Minibinder design against Immunity protein 50

The target is Immunity protein 50 of a polymorphic toxin system from Amycolatopsis.

Target sequence: MDVRYDGLQPLSELGQTDVVLDGWGSVDLRNGAHVDRLGLVVGSRSIDLEVEFGLENGSGEARLTLLFSDVSVFSLEPELPLEVDPAYGHALLTELRAWRDTRPGFERRAGFSLGTTLMSLDFYATGLSATVRPLDGERGIETGG

Starting binder sequence: MKLRITDRFGNTKILDLDKLAETLEGDEPKVFKVKVGDATLYIIVEKDEKGRKAIIISPSDSN

The two are predicted to dock like this:
Amino acid sequence: MDVRYDGLQPLSELGQTDVVLDGWGSVDLRNGAHVDRLGLVVGSRSIDLEVEFGLENGSGEARLTLLFSDVSVFSLEPELPLEVDPAYGHALLTELRAWRDTRPGFERRAGFSLGTTLMSLDFYATGLSATVRPLDGERGIETGG
Amino acid sequence: MKLRITDRFGNTKILDLDKLAETLEGDEPKVFKVKVGDATLYIIVEKDEKGRKAIIISPSDSN
């Protein structure tokens, strides 16, 4: 079963942390971003996984939100205790990979692996959307304001 | 839904995500400290900016 992608190109099965965002271009989520927030949004019929990044690149700062829809059957492995720099968020992305389950009975499920310096997650999801919001710091006149 | 947390030595903790979400009363976040072997995680139950119930997995007890 195909995963519904909105706002980005399908993820690599090779574990590369570059993603191609509609209207924003290619972004290196390991070296050009910090993971600011990782949360599970609990709905009445489903759970979504929401991951927020602070992006820094040559065109300015932005917030990227990745939302995995209807996640299921997953595990979480905490990493060893790490010092987290509060000025830059909680973690760096170490893996973002799509995979296909080849076990009998699971072939229709779309799998994902998401790794950060804090933890690793394996899960199924039915969709992935990306939203980019430029930060308000760009509203000022460049001479200060 | 249940979240299984397993460290590299096989220590396992299972969290009931639906029950965690139900602990949220009003606007104040709830914080739970969870230990799995030597790892410590903070589970923060809150309403997000869109009013949805969210369970944040964090290395610290602050938002």

All structures and binding outcomes here were computed, and none was checked by experiment.

1. D18→E, in the binder's first helix, was predicted to stabilize the complex relative to the starting design. Aspartate had grazed target V42, while the longer glutamate grazed target I47. Such faint contacts explain little, though glutamate's greater preference for helices may have helped. This mutant became the incumbent, the best design so far and the basis for further changes.

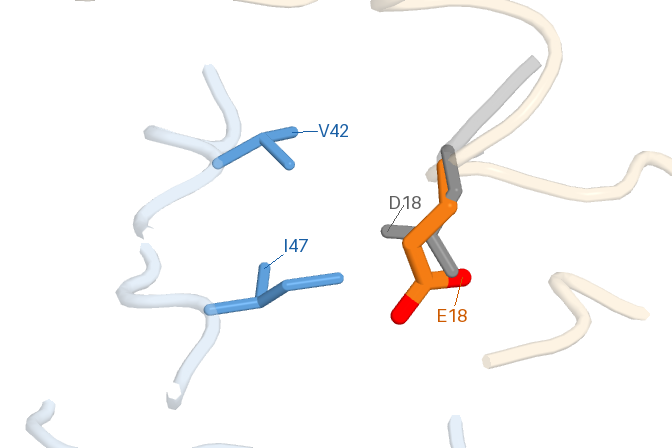
Binder D18→E beside target V42 and I47, with the old side chain gray, the new one orange and target residues blue. Dashes in these pictures mark polar contacts in a single prediction; the text follows the consensus of the predictions, so the two can differ.

2. T6→S, in the binder's first strand, left predicted binding about the same. Both residues formed a backbone hydrogen bond with target L76. That bond does not involve the side chain, which probably explains why threonine's methyl group was dispensable. The incumbent stayed.

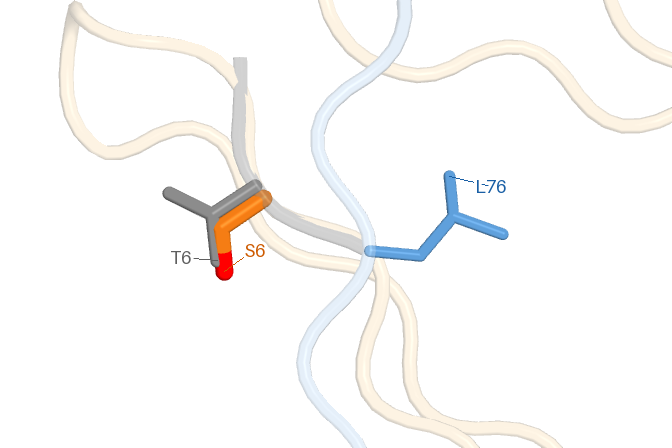
Binder T6→S with target L76.

3. L3→V/R8→D/I55→V/P59→V was predicted to destabilize the complex severely, and was discarded. The mutant could not be placed reliably on the target. In the incumbent, binder L3 had rested against target F74, R8 against target L80, and P59 against target V84 and L118. Binder I55 had covered target V42 while bonding to the backbone of target L40. Shortening the hydrophobic side chains at 3 and 55 may have loosened both strands, but no single change could be blamed.

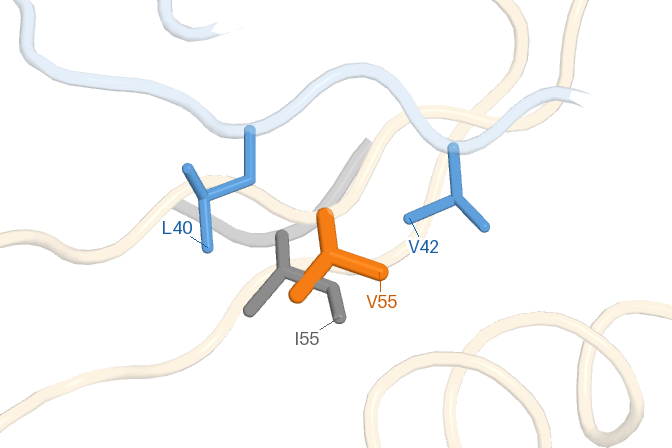
Binder I55→V with target L40 and V42.

4. For R4→S/D38→W/K53→W/I56→S, predicted binding diminished sharply, and the incumbent stood. No dependable binding geometry emerged. Previously, binder R4 had made backbone hydrogen bonds with target F74 and L76, and binder K53 with target V42. Binder I56 had leaned on target R37, and the loop residue D38 had brushed target P81. Serines in strands and bulky new tryptophans could each have disturbed this arrangement.

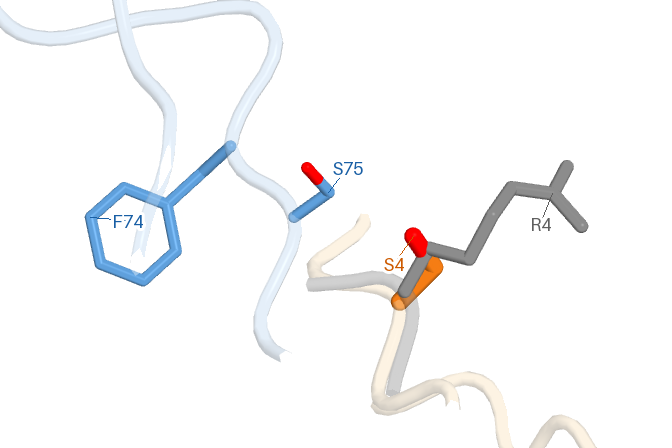
Binder R4→S near target F74 and S75, with the mutant laid onto the earlier design's pose.

5. T40→I/A54→V was predicted to boost binding. Binder position 40, in the fourth strand, had no persistent contact with the target before or after. In the fifth strand, A54 had only skimmed target L40 and V41, whereas valine settled against target G39. Glycine has no side chain and leaves room that valine could plausibly fill. Both new residues also suit strands, so either might have contributed. The mutant became the incumbent.

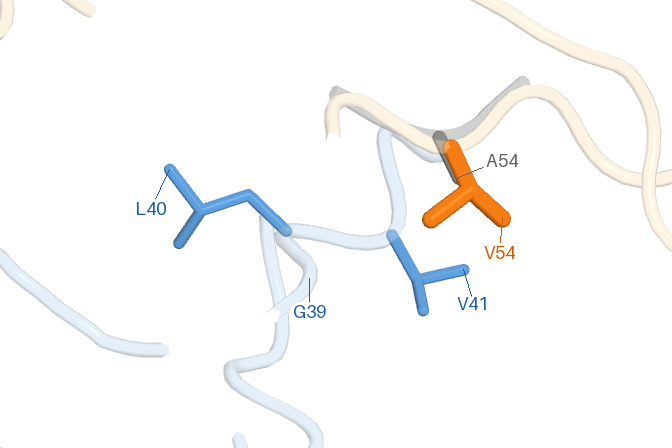
Binder A54→V with target G39, L40 and V41.

6. T6→S/E18→D/A21→V/L41→A was predicted to destabilize the complex greatly, and was dropped. Binder S6 kept the backbone bond to target L76, V21 touched target V42 as alanine had, and D18 returned to grazing V42. The clearest loss was in the fourth strand, where binder L41 had lain against target P78 and alanine no longer reached the target. That lost hydrophobic contact was a likely contributor, although the mutant also undid the first gain and put a branched valine in the helix.

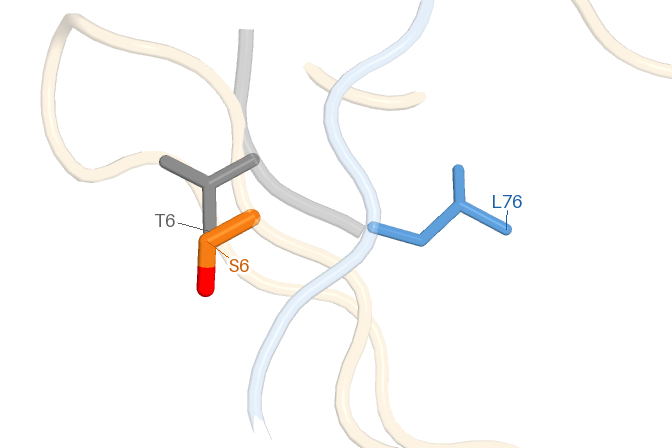
Binder T6→S with target L76.

7. K2→L/L3→K/D38→E/I57→F was predicted to diminish binding, so the incumbent remained. Binder position 2 stayed clear of the target, and E38 just reached target L80 and P81. Binder L3 had contacted target L76, but lysine lay against target F74, bringing a charge toward a hydrophobic surface. Binder F57 kept the backbone bond to target L38 and contact with L38 and M119, while exchanging target L76 for L40. Binder V36 and L41 gained contact with target P78 and M119, respectively. However, binder R4 lost its backbone bond to target L76, and M1 left target V71 and S72, suggesting that the first strand had loosened.

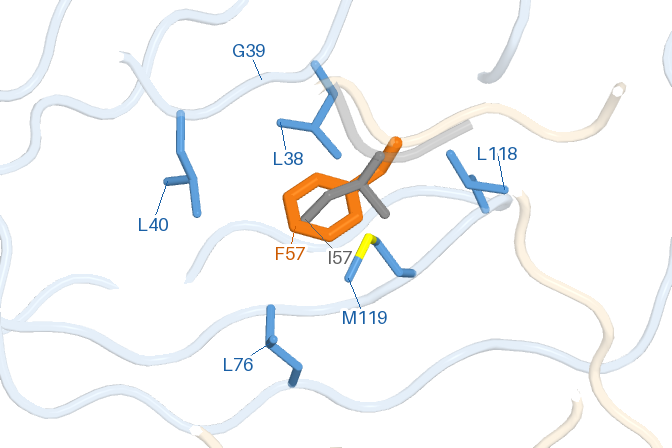
Binder I57→F among target L38, L40, L76, L118 and M119.

8. With T6→W/R52→M, the complex was predicted to be strongly destabilized, and neither change was kept. The binder's position on the target became uncertain. Binder T6 had bonded to the backbone of target L76, and binder R52, in the fifth strand, had rested on target V41. Since serine was tolerated at 6, tryptophan may have been too bulky for the strand pairing, but removing the arginine could also have mattered.

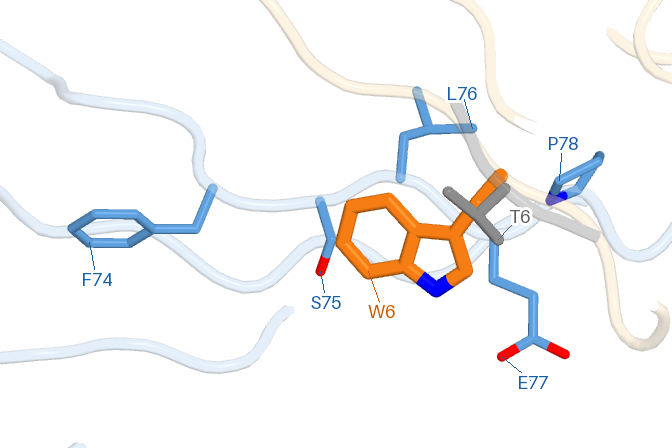
Binder T6→W beside target F74 through P78, with the mutant laid onto the earlier design's pose.

9. I55→N alone was predicted to diminish binding drastically, and was rejected. It left no trustworthy model of the complex. Binder I55 had combined a backbone hydrogen bond to target L40 with side-chain contact to target V42. Asparagine is similar in size but polar and less suited to strands, so it probably both spoiled the hydrophobic contact and weakened the strand carrying the bond.

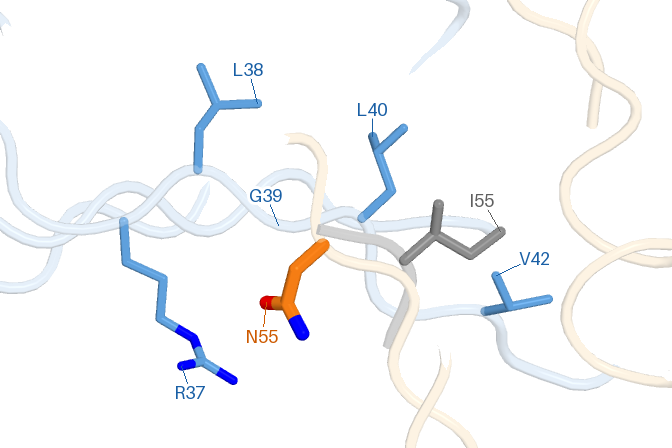
Binder I55→N near target L38, L40 and V42, with the mutant laid onto the earlier design's pose.

10. R8→K/D38→K/E46→I/I57→L was predicted to stabilize the complex. Binder R8 had formed a salt bridge with target E79, and binder E46 with target R37. Both bridges disappeared, with K8 only brushing target E77 and I46 brushing R37, so they were evidently not essential. Binder K38 lightly touched target L80. Binder L57 retained the backbone bond to target L38 and contact with M119, but its side chain turned from target L38 and L76 to L40. Binder L41 meanwhile shifted from target P78 to L76. This hydrophobic rearrangement may have improved the fit, though no change was tested alone. All four entered the new incumbent.

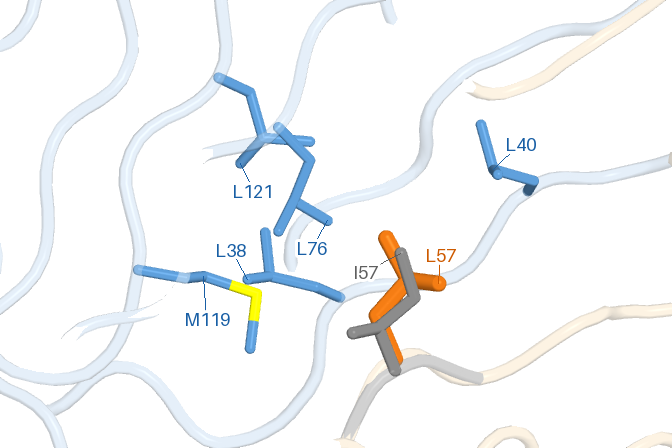
Binder I57→L among target L38, L40, L76, M119 and L121.

11. E18→A made no appreciable difference to predicted binding, and the incumbent kept its glutamate. Binder E18 had skimmed target V42 and I47, while alanine made no lasting contact. Those touches therefore seemed unimportant. Alanine also favors helices, consistent with the earlier gain over aspartate having come from the helix itself.

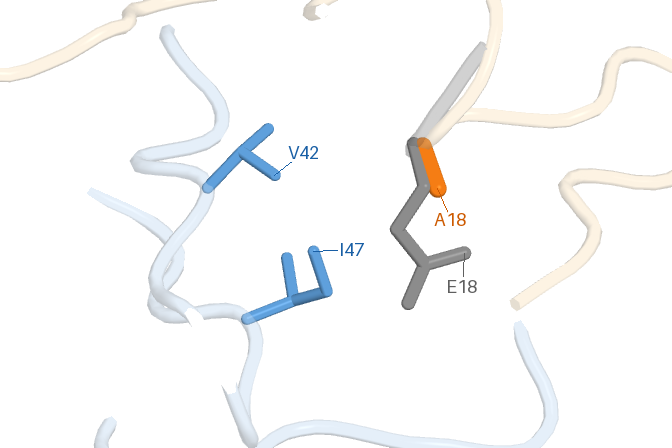
Binder E18→A with target V42 and I47.

12. M1→N/P59→A was predicted to leave the stability of the complex essentially unchanged, and was not adopted. At the binder's N-terminus, asparagine kept methionine's contact with target I47 but lost target V71 and S72. In the loop after the fifth strand, A59 gave up target L118 and just reached target D36 and R37. Elsewhere, binder L41 regained target P78, while binder L57 met the side of target L38 and S58 bonded to its backbone. The gains may have offset the losses.

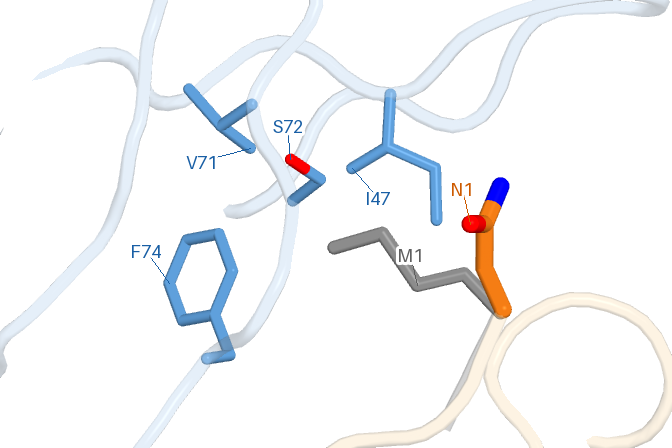
Binder M1→N with target I47, V71, S72 and F74.

13. L3→F/I46→Y/L57→I was predicted to destabilize the complex, leaving the incumbent in place. Binder F3 contacted target L40 and F74 instead of L76, and Y46 stayed marginal to target R37. Binder I57 touched target L76 but lost L40, M119 and the backbone bond to L38. Binder L41 slid from target L76 to P78 and P59 reached target M119, while binder R52 came near the like-charged target R37. Isoleucine at 57 had supported the backbone bond in earlier designs, so its loss here probably depended on the accompanying aromatic residues or the altered background.

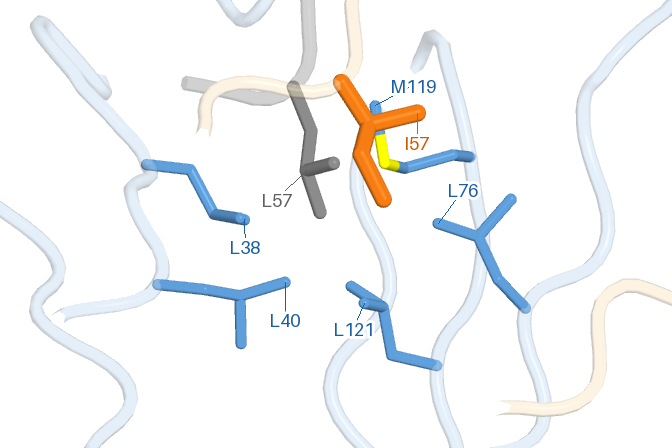
Binder L57→I among target L38, L40, L76, M119 and L121.

14. T6→F/E18→F/I55→F/L57→A brought a steep predicted loss of binding and was set aside. The mutant had no well-defined placement. Phenylalanines replaced binder T6 and I55, which had bonded to the backbones of target L76 and L40, and the peripheral E18. Alanine removed the binder side chain that had reached target L40 and M119. Crowding at the paired strands and a cavity at 57 were both plausible causes.

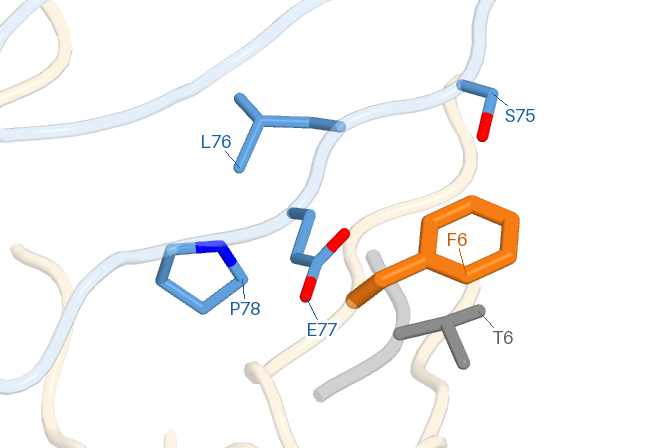
Binder T6→F beside target S75 through P78, with the mutant laid onto the earlier design's pose.

15. I5→V/D7→M, both in the first strand, was predicted to diminish binding greatly. Binder I5 had spanned target L76 and P78, but the shorter valine reached only L76. Binder M7 made fuller contact with P78 than aspartate had, yet the pair still fared poorly. Isoleucine's reach or a structural role of the aspartate may have mattered, though these modest contact differences did not explain so large a drop. The incumbent was retained.

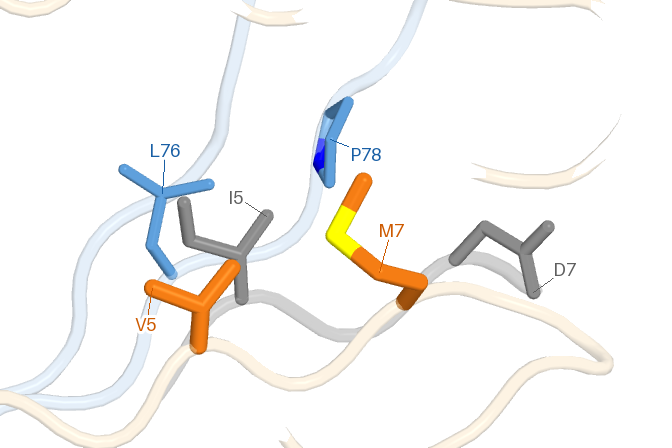
Binder I5→V/D7→M with target L76 and P78.

16. I46→L/R52→K/I55→M/L57→V was predicted to destabilize the complex substantially, and was not carried forward. The binder adopted a different pose. Binder M55 bonded to the backbone of target F74 and lay against F74 and L76, while V57 met target I47, V71 and F74. Binder K52 only grazed target E77, where arginine had contacted target V41 and formed a salt bridge with E50, and L46 sat clear of the target. Although chemically conservative, the changes together moved the fifth strand away from its pairing with target L38 and L40.

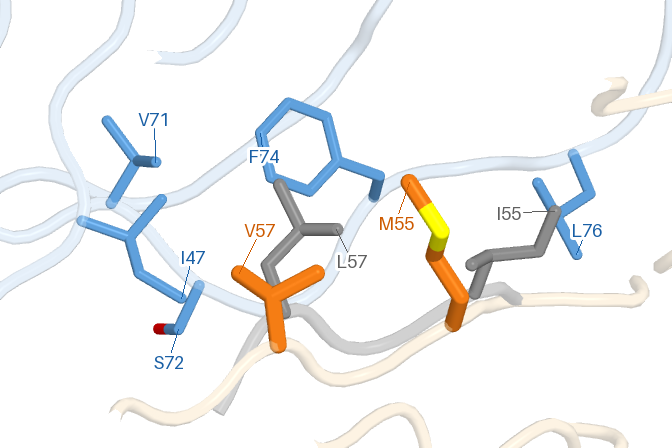
Binder L57→V/I55→M with target I47, V71, F74 and L76, with the old binder laid onto the new pose.

17. M1→S/T6→S/P59→N was predicted to boost binding. Binder S1 only brushed target I47, giving up methionine's contacts with V71 and S72. Binder S6 preserved the backbone bond to target L76, and N59 contacted target L118 as proline had. Elsewhere, binder L41 gained target M119 and binder L57 gained target L76. Since T6→S alone had been neutral earlier, the changes near the chain ends may have let these leucines settle more closely. The mutant became the incumbent.

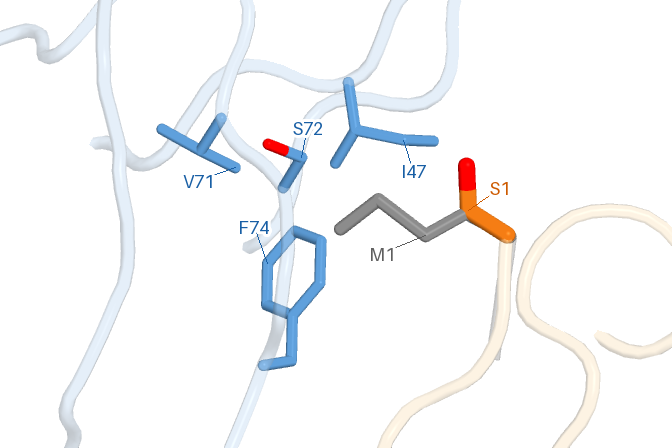
Binder M1→S with target I47, V71, S72 and F74.

18. E18→M neither boosted nor diminished predicted binding noticeably, and the incumbent stayed. Binder M18 rested against target V42 and I47, which glutamate had only skimmed. With alanine and methionine both matching glutamate, this position seemed to reward a helix-favoring residue more than extra contact.

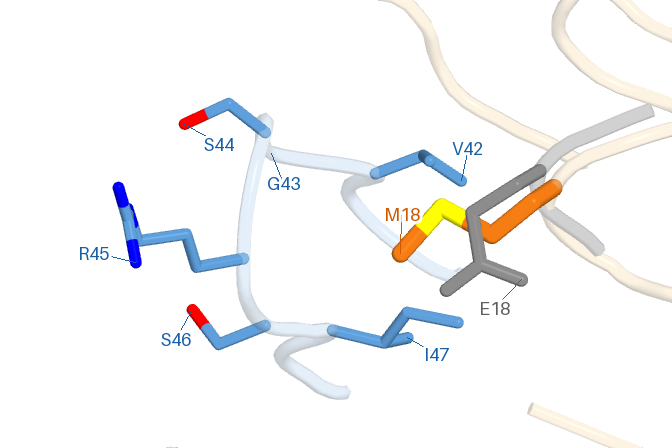
Binder E18→M beside target V42 through I47.

The best design overall was mutant 17, carrying M1→S/T6→S/R8→K/D18→E/D38→K/T40→I/E46→I/A54→V/I57→L/P59→N. It was predicted to bind far better than the starting design, with a confidently modelled interface.

Final binder sequence: SKLRISDKFGNTKILDLEKLAETLEGDEPKVFKVKVGKAILYIIVIKDEKGRKVIILSNSDSN

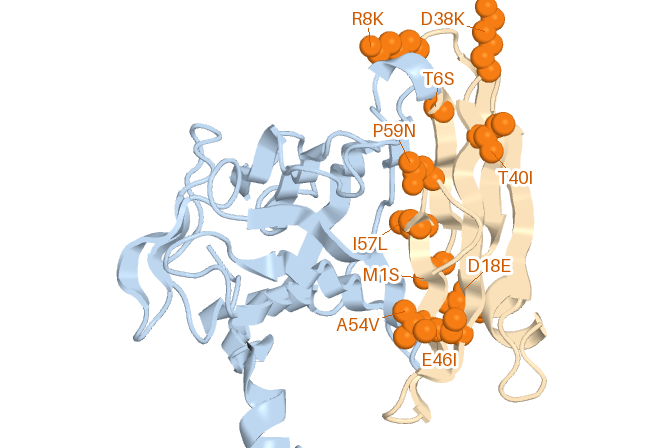
The final complex, with the target pale blue, the binder pale orange and side chains that differ from the start as orange spheres.

For this target, the predictions favored backbone pairing along two strands, with closely fitted hydrophobic side chains between them. Binder positions 4 and 6 paired with target L76, while 53, 55 and 57 paired with target V42, L40 and L38. Serine or threonine suited position 6, and aromatic residues there appeared only in much poorer mutants.

Medium-sized aliphatic residues were favored at the center: binder L3 against target F74 and L76, I5 against L76 and P78, L17 against L40, I47 and F74, L41 against L76 and M119, and L57 against L40, L76 and M119. Isoleucine at binder 55, over target V42, had the most direct support, since asparagine alone caused a large predicted loss. Around these, binder V54 fitted against target G39, I56 against R37, A21 against V42 and A39 against P78. Binder R52 contacted target V41 and formed a salt bridge with E50.

The edges were more forgiving. Binder positions 1 and 59 accepted small polar residues, 18 accepted several helix formers, and the salt bridges from 8 and 46 were expendable. The predictions argued against a polar residue at 55 and, less conclusively because the changes came in groups, against shortening 3, 5, 41, 55 or 57, placing aromatics at 3, 55 or 57, adding a charge at 3, or replacing R52.